The target is a DUF3253 domain-containing protein from Actinomycetes.

Target sequence: MPSGAAPEARWCSGACRRAKLTSLDRELESRLRERLATLSASVTLCPSEIARQVGSDGDGHGDWRELMEPTRRAARRLVAEGVAEITQRGAVVDPSTARGPIRIRPAR

Starting antibody Fv, numbered sequentially along each chain: VH: DVQLVESGGGLVQPGGSRKLSCAASGFTFSDHDMHWVRQAPEKGLEWVAYIYFNGKKQYYADTVKGRFTISRDNPKNTLFLQMTSLRSEDTAMYYCARDYFGEDNRLIPLDVWGAGTTVTVSS VL: DIQLTQSPASLAVSLGQRVTISCRASESLTRYGKEDLQWYQQKPGQPPKLLIYAGSNLQSGVPARFSGSGSGTDFSLNIHPVEEDDIAMYFCQQYRSGVVTFGGGTKLEIK

Folding the sequences together gives this model.
């Protein structure tokens, strides 16, 4: 692993990457986790449901559309934890290679 | 089909007030952010305001802050613009427009516009 | 806030020629690998109509002779071949952080 001044995002462990999350990143992840916990296994949600809700309730973060990519990143973190799955057209996909619109559901 | 119909324009004195309406049909109104955009005679487009799909947040152009209020009545599929302290510079065609957001995560700004309603501020 | 500068302000071209309309932003419009820049057409006496969204995506029902390109601060709308139906004003638009901005417009005429 590179030492010293290396860019932290490239060389960070999972725990290190979580330490760099903003309060907004943590809020998005928490809201997504809570919402998934209430869904039945067959129900999916669009990332916009979380982004629009958090954007409506929060101050000083600009338009909810700017929360879409942070929300997708939160979903990928929950997939890594085994809490969520990301689907496209009804099929579970690999978050690292998925392209285009996604949906999120509780992990089975 | 998707349709937006503005109304409430007309002649008004400087310092007066006017409330514009925009009736929406052909889509689920409460799923979409909405805008007002204006165009002075022989001029370009000037964004005025927009409001979140659920009505909880509003944004305004600096030129209208404190004088104009955007609002919506989702059960009635209607968007509003309350204008006060009107000035000659507010003379324009006023359009309402929709931001499209679909379940496919596409965000398409101002994808549908109404035909507009004219406000003329003159003594 | 972000300012959009369009050029030229007006132009006249022959039918069948290529038109390029420029839009320059005062700061980058790139966000998460996507361009927050739209193009609208406004024919005389009509409301604006969306042509291009997110820099280069053609809106449904818009002829393929329209295209958008560019990134960061420099964007272009291209029309080729120009047809008589293309006589209109053209506007670029962005929105970011709760503020929406239009370019000053470009008037297209046919010689």
């Amino acid at each position: 692993m590179p030492s010293g001044a290396a860019p932290e995002a490239r060389w960070c462990s999972g725990a290190c990457r979580r330490a760099k999350l903003t309060s907004l990143d943590r809020e998005l992840e928490s809201r997504l986790r809570e919402r998934l916990a209430t869904l039945s296994a067959s129900v999916t949600l669009c990332p916009s449901e979380i982004a629009r809700q958090v954007g409506s309730d929060g101050d000083g973060h600009g338009d909810w559309r700017e929360l879409m990519e942070p929300t997708r990143r939160a979903a990928r973190r929950l997939v890594a934890e085994g809490v969520a799955e990301i689907t496209q057209r009804g099929a579970v996909v690999d978050p690292s290679t998925a392209r285009g619109p996604i949906r999120i559901r509780p992990a089975r | 089909d998707v349709q937006l119909v503005e109304s409430g324009g007309g002649l008004v004195q400087p310092g007066g007030s006017r409330k514009l309406s925009c009736a929406a049909s052909g889509f689920t109104f409460s799923d979409h952010d909405m805008h007002w955009v204006r165009q002075a005679p022989e001029k370009g487009l000037e964004w005025v305001a927009y409001i979140y799909f659920n009505g909880k947040k509003q944004y305004y152009a600096d030129t209208v802050k404190g004088r104009f209020t955007i609002s919506r009545d989702n059960p009635k599929n209607t968007l509003f613009l309350q204008m006060t302290s009107l000035r000659s510079e507010d003379t324009a065609m006023y359009y309402c427009a929709r931001d499209y957001f679909g379940e496919d995560n596409r965000l398409i700004p101002l994808d549908v516009w109404g035909a507009g309603t004219t406000v003329t501020v003159s003594s | 806030d972000i300012q959009l500068t369009q050029s030229p302000a007006s132009l006249a071209v022959s039918l069948g020629q290529r038109v390029t309309i420029s839009c320059r932003a005062s700061e980058s419009l790139t966000r998460y690998g996507k361009e927050d820049l739209q193009w609208y057409q406004q024919k005389p006496g009509q409301p604006p109509k969306l042509l291009i969204y997110a820099g280069s995506n053609l809106q449904s029902g818009v002829p393929a002779r329209f295209s958008g390109s560019g990134s960061g601060t420099d964007f272009s709308l291209n029309i080729h071949p120009v047809e008589e139906d293309d006589i209109a004003m053209y506007f670029c638009q962005q929105y970011r952080s709760g503020v929406v901005t239009f370019g000053g417009g470009t008037k297209l005429e046919i010689k």

None of these binders has been made or assayed; all structures and binding effects are predictions.

## Candidate 1

Heavy-chain K56L+K57T+F101L replaces a salt bridge to target D57, hydrogen bonds to the target backbone at G55 and G58, and a ring against target C46, S48, W64 and M68. Predicted binding deteriorates sharply. No reliable pose emerges; losing polar and aromatic contacts together may be responsible.

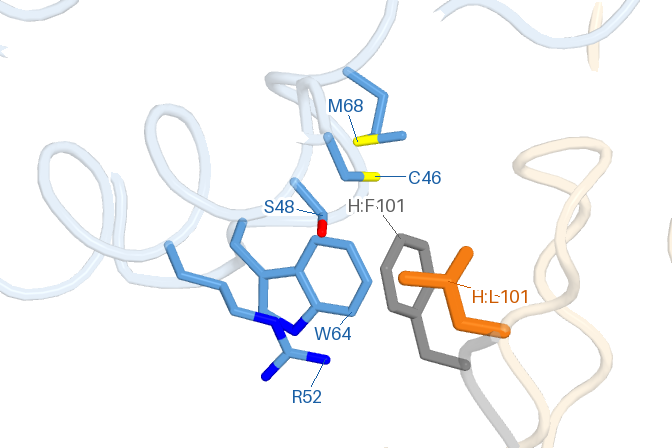
Heavy-chain F101L near target C46, W64 and M68, with the old side chain gray, the new one orange and target residues blue. These views use one predicted model apiece and draw its polar contacts as dashes; some don't hold up in repeat predictions, and the text doesn't count them.

## Candidate 2

Heavy-chain Y50E+Y52K+F101T removes three rings. Y50 hydrogen-bonds to target D63, while Y52 lies against target S56 and W64 and bonds to the W64 backbone. The mutations greatly reduce predicted binding. The pose is uncertain, but aromatic packing is probably lost, and the glutamate could repel target D63.

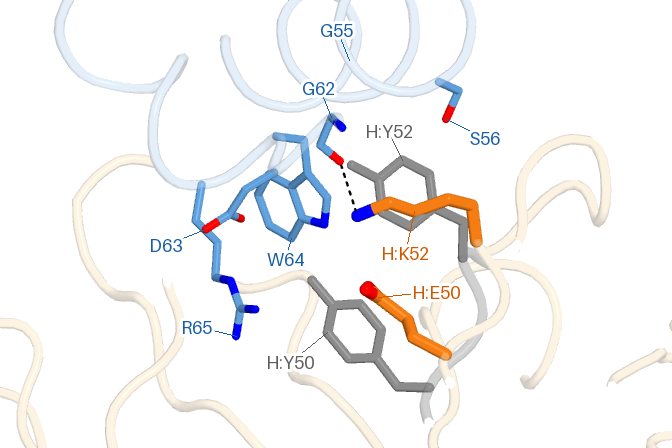
Heavy-chain Y50E+Y52K near target S56, D63 and W64.

## Candidate 3

Heavy-chain E103R+L107M changes a glutamate grazing target C46 and R103 and a leucine against target W64 and R65. On this prediction, binding would be about the same. The arginine remains peripheral, and methionine keeps the W64 contact, suggesting that another hydrophobic side chain can serve there. Neither mutation is kept.

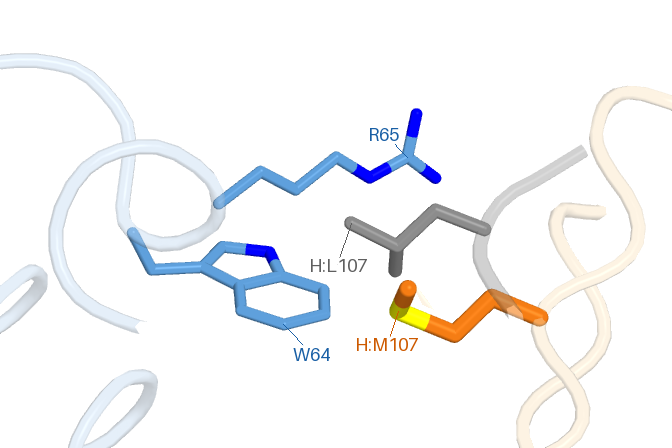
Heavy-chain L107M near target W64 and R65.

## Candidate 4

In heavy-chain D31Y+Y52R with light-chain K34R, the original D31 bonds through its backbone to target R52, Y52 contacts target S56 and W64, and K34 sits near the like-charged target R72. The variant is expected to bind much more loosely. It has no dependable pose; losing the Y52 ring is one possible cause.

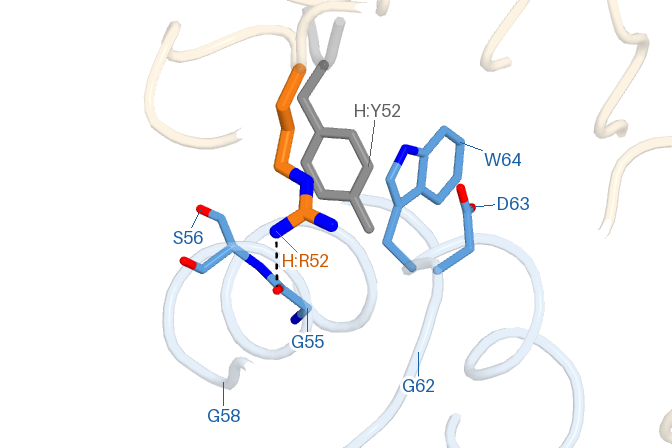
Heavy-chain Y52R near target S56, D63 and W64.

## Candidate 5

Heavy-chain Y52N+N105Y+L107Q alters two residues touching target W64, along with N105, which meets target M68 and P101 and bonds to the I102 backbone. The predicted interaction suffers. The pose is unresolved, though two polar amides may cover the tryptophan poorly.

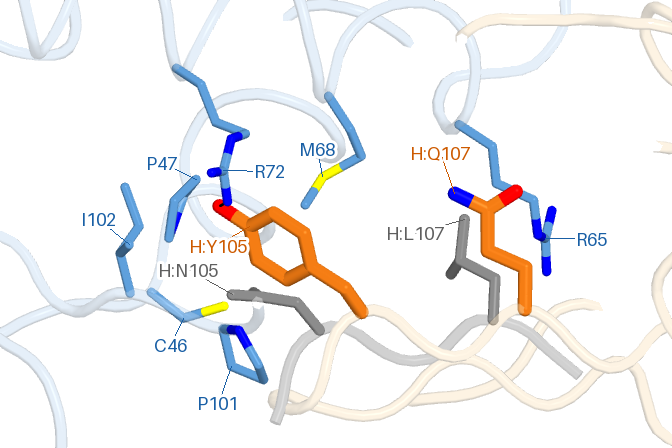
Heavy-chain N105Y+L107Q near target R65, M68 and P101.

## Candidate 6

This candidate combines heavy-chain D33Y+L107D with light-chain S97R. D33 forms a salt bridge with target R65 and a hydrogen bond with W64, L107 rests on both, and S97 hydrogen-bonds to target E66. Modelled binding deteriorates markedly, leaving no trustworthy pose. Removing a partner for target R65 and placing charge beside W64 could both contribute.

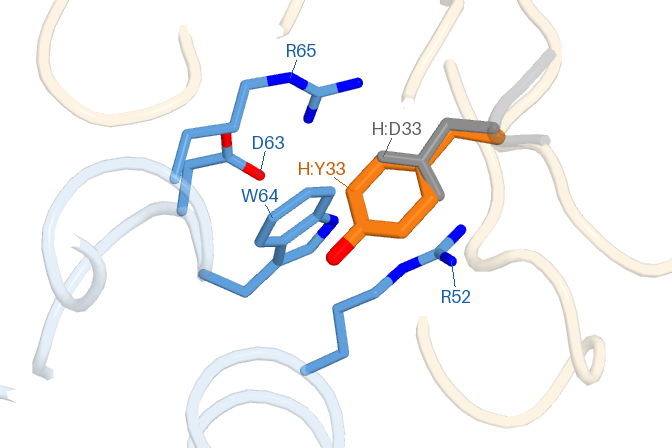
Heavy-chain D33Y near target W64 and R65, with the variant laid onto the earlier design's pose.

## Candidate 7

Heavy-chain Y52R+Y59L+D99G replaces the ring on target W64, a tyrosine skimming target G62 and D63, and the other aspartate paired with target R65. The combination strongly reduces computed binding. No pose is convincing, and the lost ring and salt bridge are the likelier causes.

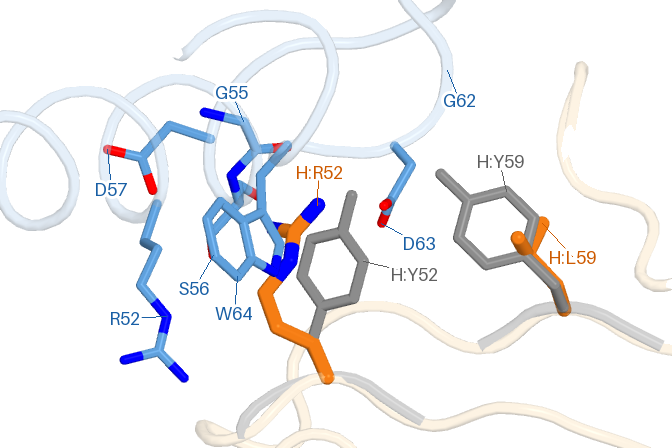
Heavy-chain Y52R+Y59L near target S56, D63 and W64, with the variant laid onto the earlier design's pose.

## Candidate 8

Heavy-chain Y59E accompanies light-chain Y95L+R96Q. Y95 packs against and hydrogen-bonds to target R65, whereas Y59 and R96 only brush target D63 and E66, respectively. On this prediction, binding would be weaker. The pose is uncertain; lost packing on target R65 or repulsion from D63 might explain the decline.

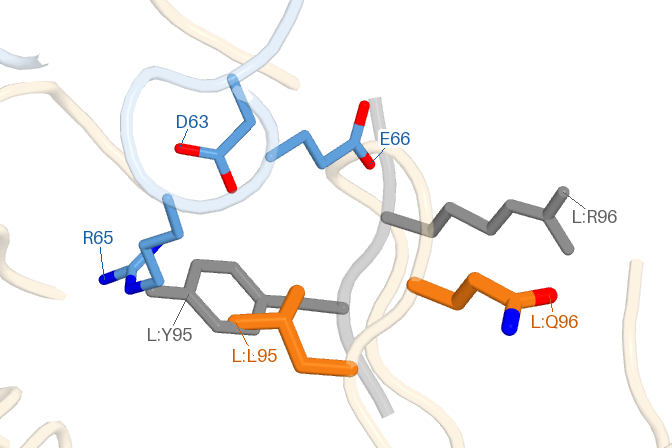
Light-chain Y95L+R96Q near target R65 and E66.

## Candidate 9

Heavy-chain D33G with light-chain S97R changes partners of target W64, R65 and E66. The variant is predicted to bind far more loosely, with no settled pose. Losing the D33 salt bridge would fit both this result and candidate 6, but both also carry S97R, so the effects cannot be separated.

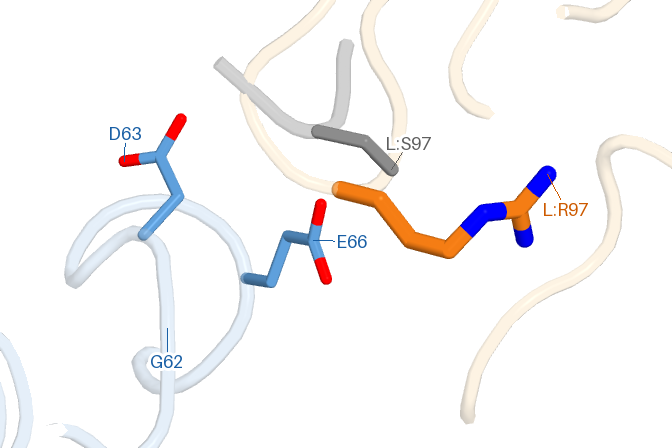
Light-chain S97R near target D63 and E66.

## Candidate 10

Heavy-chain Y59P replaces the tyrosine at the edge of target G62 and D63. The modelled interaction is essentially unaffected. Proline makes no steady contact, suggesting that the tyrosine contributes little at this stage. The starting sequence remains the working design.

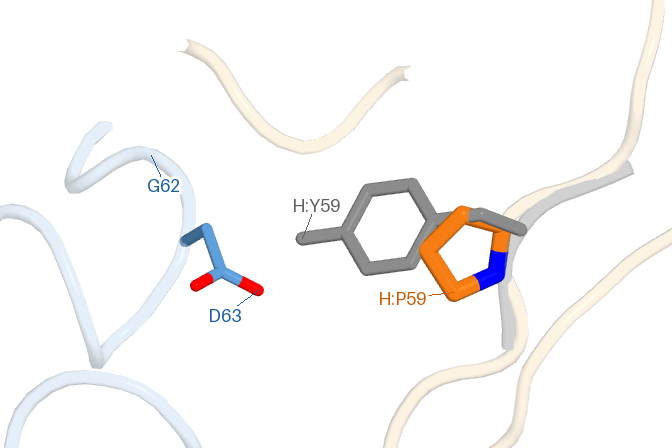
Heavy-chain Y59P near target G62 and D63.

## Candidate 11

Heavy-chain R106W with light-chain S97N changes an arginine lacking steady target contact and the serine bonded to target E66. Predicted binding improves, and this becomes the working design. W106 packs against target M68, while N97 keeps only the backbone hydrogen bond to E66. Heavy-chain Y59 now engages target D63, although heavy-chain F101 loses target C46 and S48. Added hydrophobic contact may help, but neither mutation is tried alone.

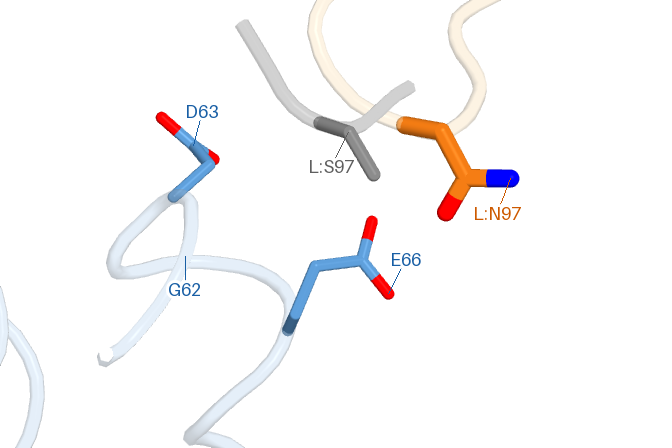
Light-chain S97N near target D63 and E66.

## Candidate 12

Heavy-chain F53W enlarges a ring that rests on target R52. The mutation boosts predicted binding and is carried forward. Tryptophan retains R52 and also reaches target S56 and W64, so its broader surface probably covers this helical patch better.

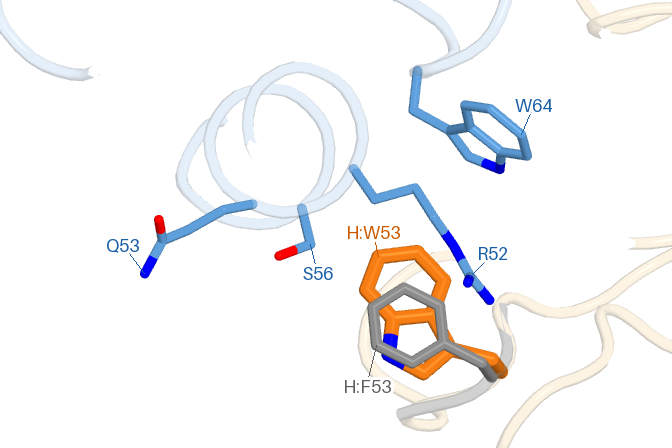
Heavy-chain F53W near target R52, S56 and W64.

## Candidate 13

Heavy-chain P109T alters a CDR-H3 residue with no stable target contact. On this prediction, binding would be no different. Threonine also stays off the target, and nearby contacts shift without apparent net benefit. The working design keeps proline.

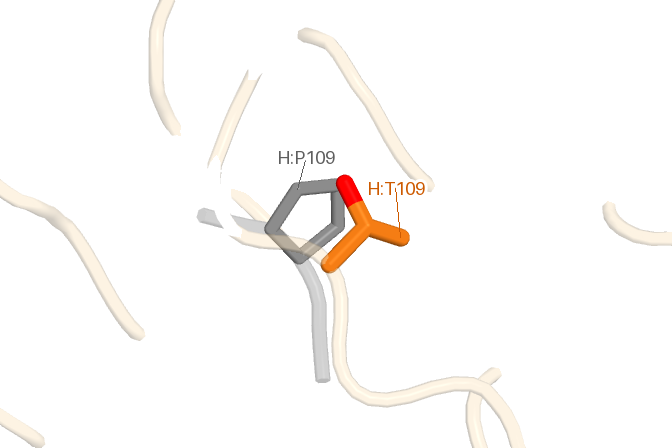
Heavy-chain P109T, with no target residue close enough to be drawn.

## Candidate 14

Heavy-chain N54D is combined with light-chain K34L+Y95F. In the working design, N54 hydrogen-bonds to target S56, K34 has no steady contact, and Y95 touches target D63 and R65, hydrogen-bonding to D63. The variant is predicted to bind more tightly, and all three mutations are adopted. D54 preserves the S56 bond, L34 packs on target G100, and F95 keeps R65 while giving up D63. Exchanging an idle charge for nonpolar contact may help, although the individual contributions are unknown.

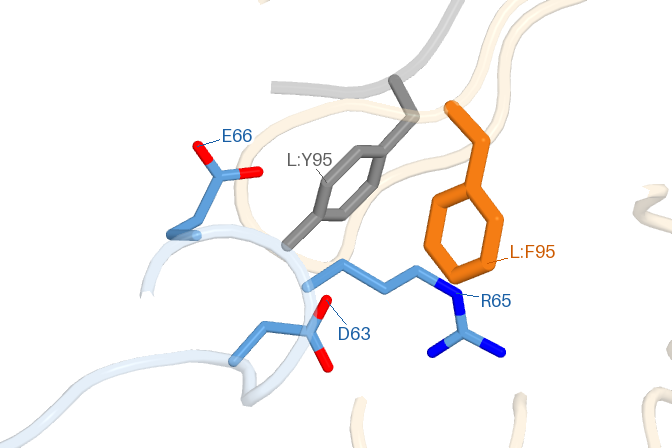
Light-chain Y95F near target D63 and R65.

## Candidate 15

Heavy-chain G102D adds a side chain where glycine makes no lasting target contact. The computed interaction is largely unaffected. The aspartate finds no partner either, which probably explains the neutral result, and it is not retained.

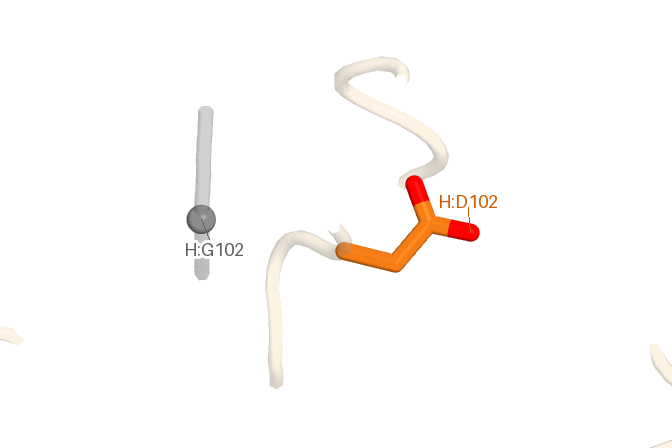
Heavy-chain G102D, with the old binder laid onto the new pose and no target residue close enough to be drawn.

## Candidate 16

Heavy-chain Y59Q with light-chain F95R replaces a tyrosine that now packs on target D63 and bonds to its backbone, and the ring against target R65. Predicted binding deteriorates, so the working design stands. Q59 touches target G62 instead. R95 gains a salt bridge to target D63 but lies against the positively charged R65; that repulsion and the lost tyrosine contacts may outweigh the gain.

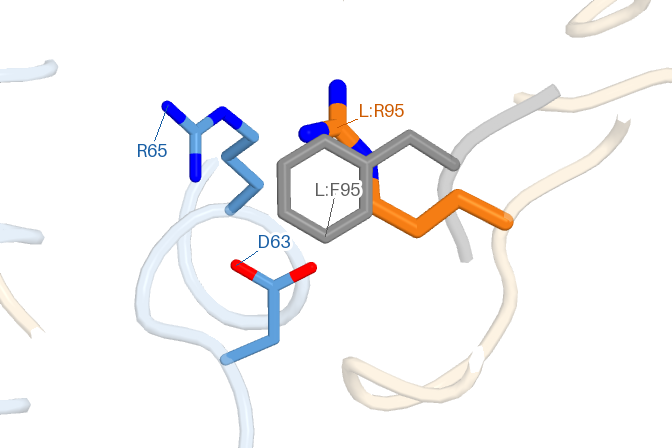
Light-chain F95R near target D63 and R65.

## Candidate 17

Heavy-chain Y52Q replaces the tyrosine that packs on target S56 and W64 and hydrogen-bonds to D63 and the W64 backbone. This single mutation severely reduces predicted binding and is discarded. Glutamine scarcely reaches S56 and W64, while heavy-chain Y50 loses its bond to target D63 and heavy-chain K57 its packing on target S56. The tyrosine therefore appears to support its neighbors too, consistent with the decline in every candidate that replaces it.

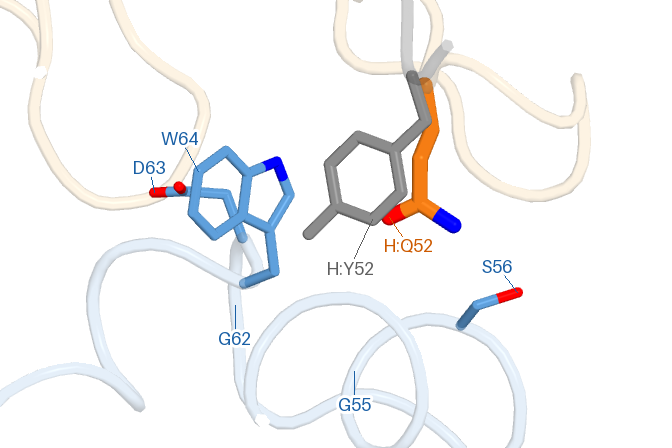
Heavy-chain Y52Q near target S56, D63 and W64.

## Final design and target preferences

Candidate 14 is the best design overall and is predicted to bind far better than the start. It carries heavy-chain F53W+N54D+R106W and light-chain K34L+Y95F+S97N.

Final sequence: VH: DVQLVESGGGLVQPGGSRKLSCAASGFTFSDHDMHWVRQAPEKGLEWVAYIYWDGKKQYYADTVKGRFTISRDNPKNTLFLQMTSLRSEDTAMYYCARDYFGEDNWLIPLDVWGAGTTVTVSS VL: DIQLTQSPASLAVSLGQRVTISCRASESLTRYGLEDLQWYQQKPGQPPKLLIYAGSNLQSGVPARFSGSGSGTDFSLNIHPVEEDDIAMYFCQQFRNGVVTFGGGTKLEIK

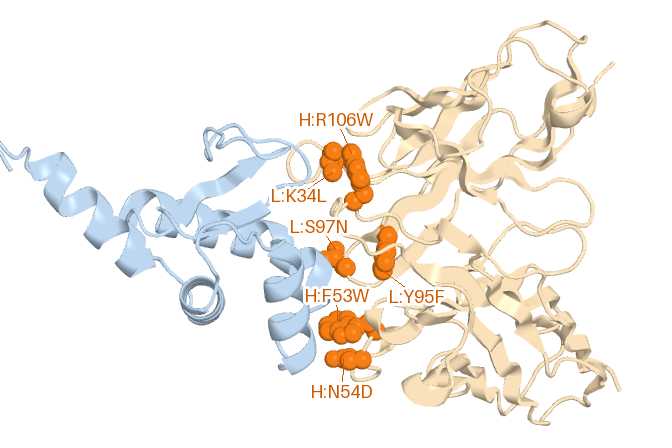
The final complex, with the target pale blue, the binder pale orange and side chains that differ from the start as orange spheres.

The predictions favor aromatic coverage of target R52, S56 and W64, with the clearest evidence for tyrosine at heavy-chain 52 and tryptophan at heavy-chain 53. A hydrophobic leucine or methionine at heavy-chain 107 also suits target W64. Around target R65, they favor aspartates at heavy-chain 33 and 99 and an uncharged ring at light-chain 95, although this evidence comes from combined mutations.

In the final model, heavy-chain Y50, Y52 and Y59 hydrogen-bond to target D63, heavy-chain K57 bonds to the target backbone at G55 and G58, and light-chain R31 and N97 engage target E66. Nonpolar contacts extend to the target loop, with light-chain Y32 and L34 on G100 and heavy-chain W106 now on P101.

The predictions argue against replacing heavy-chain Y52 with an amide or basic side chain and, less directly, against removing the acids that pair with target R65 or placing a positive charge beside it. Mutations that leave a side chain out of contact, as at heavy-chain 102 and 109, bring no predicted gain.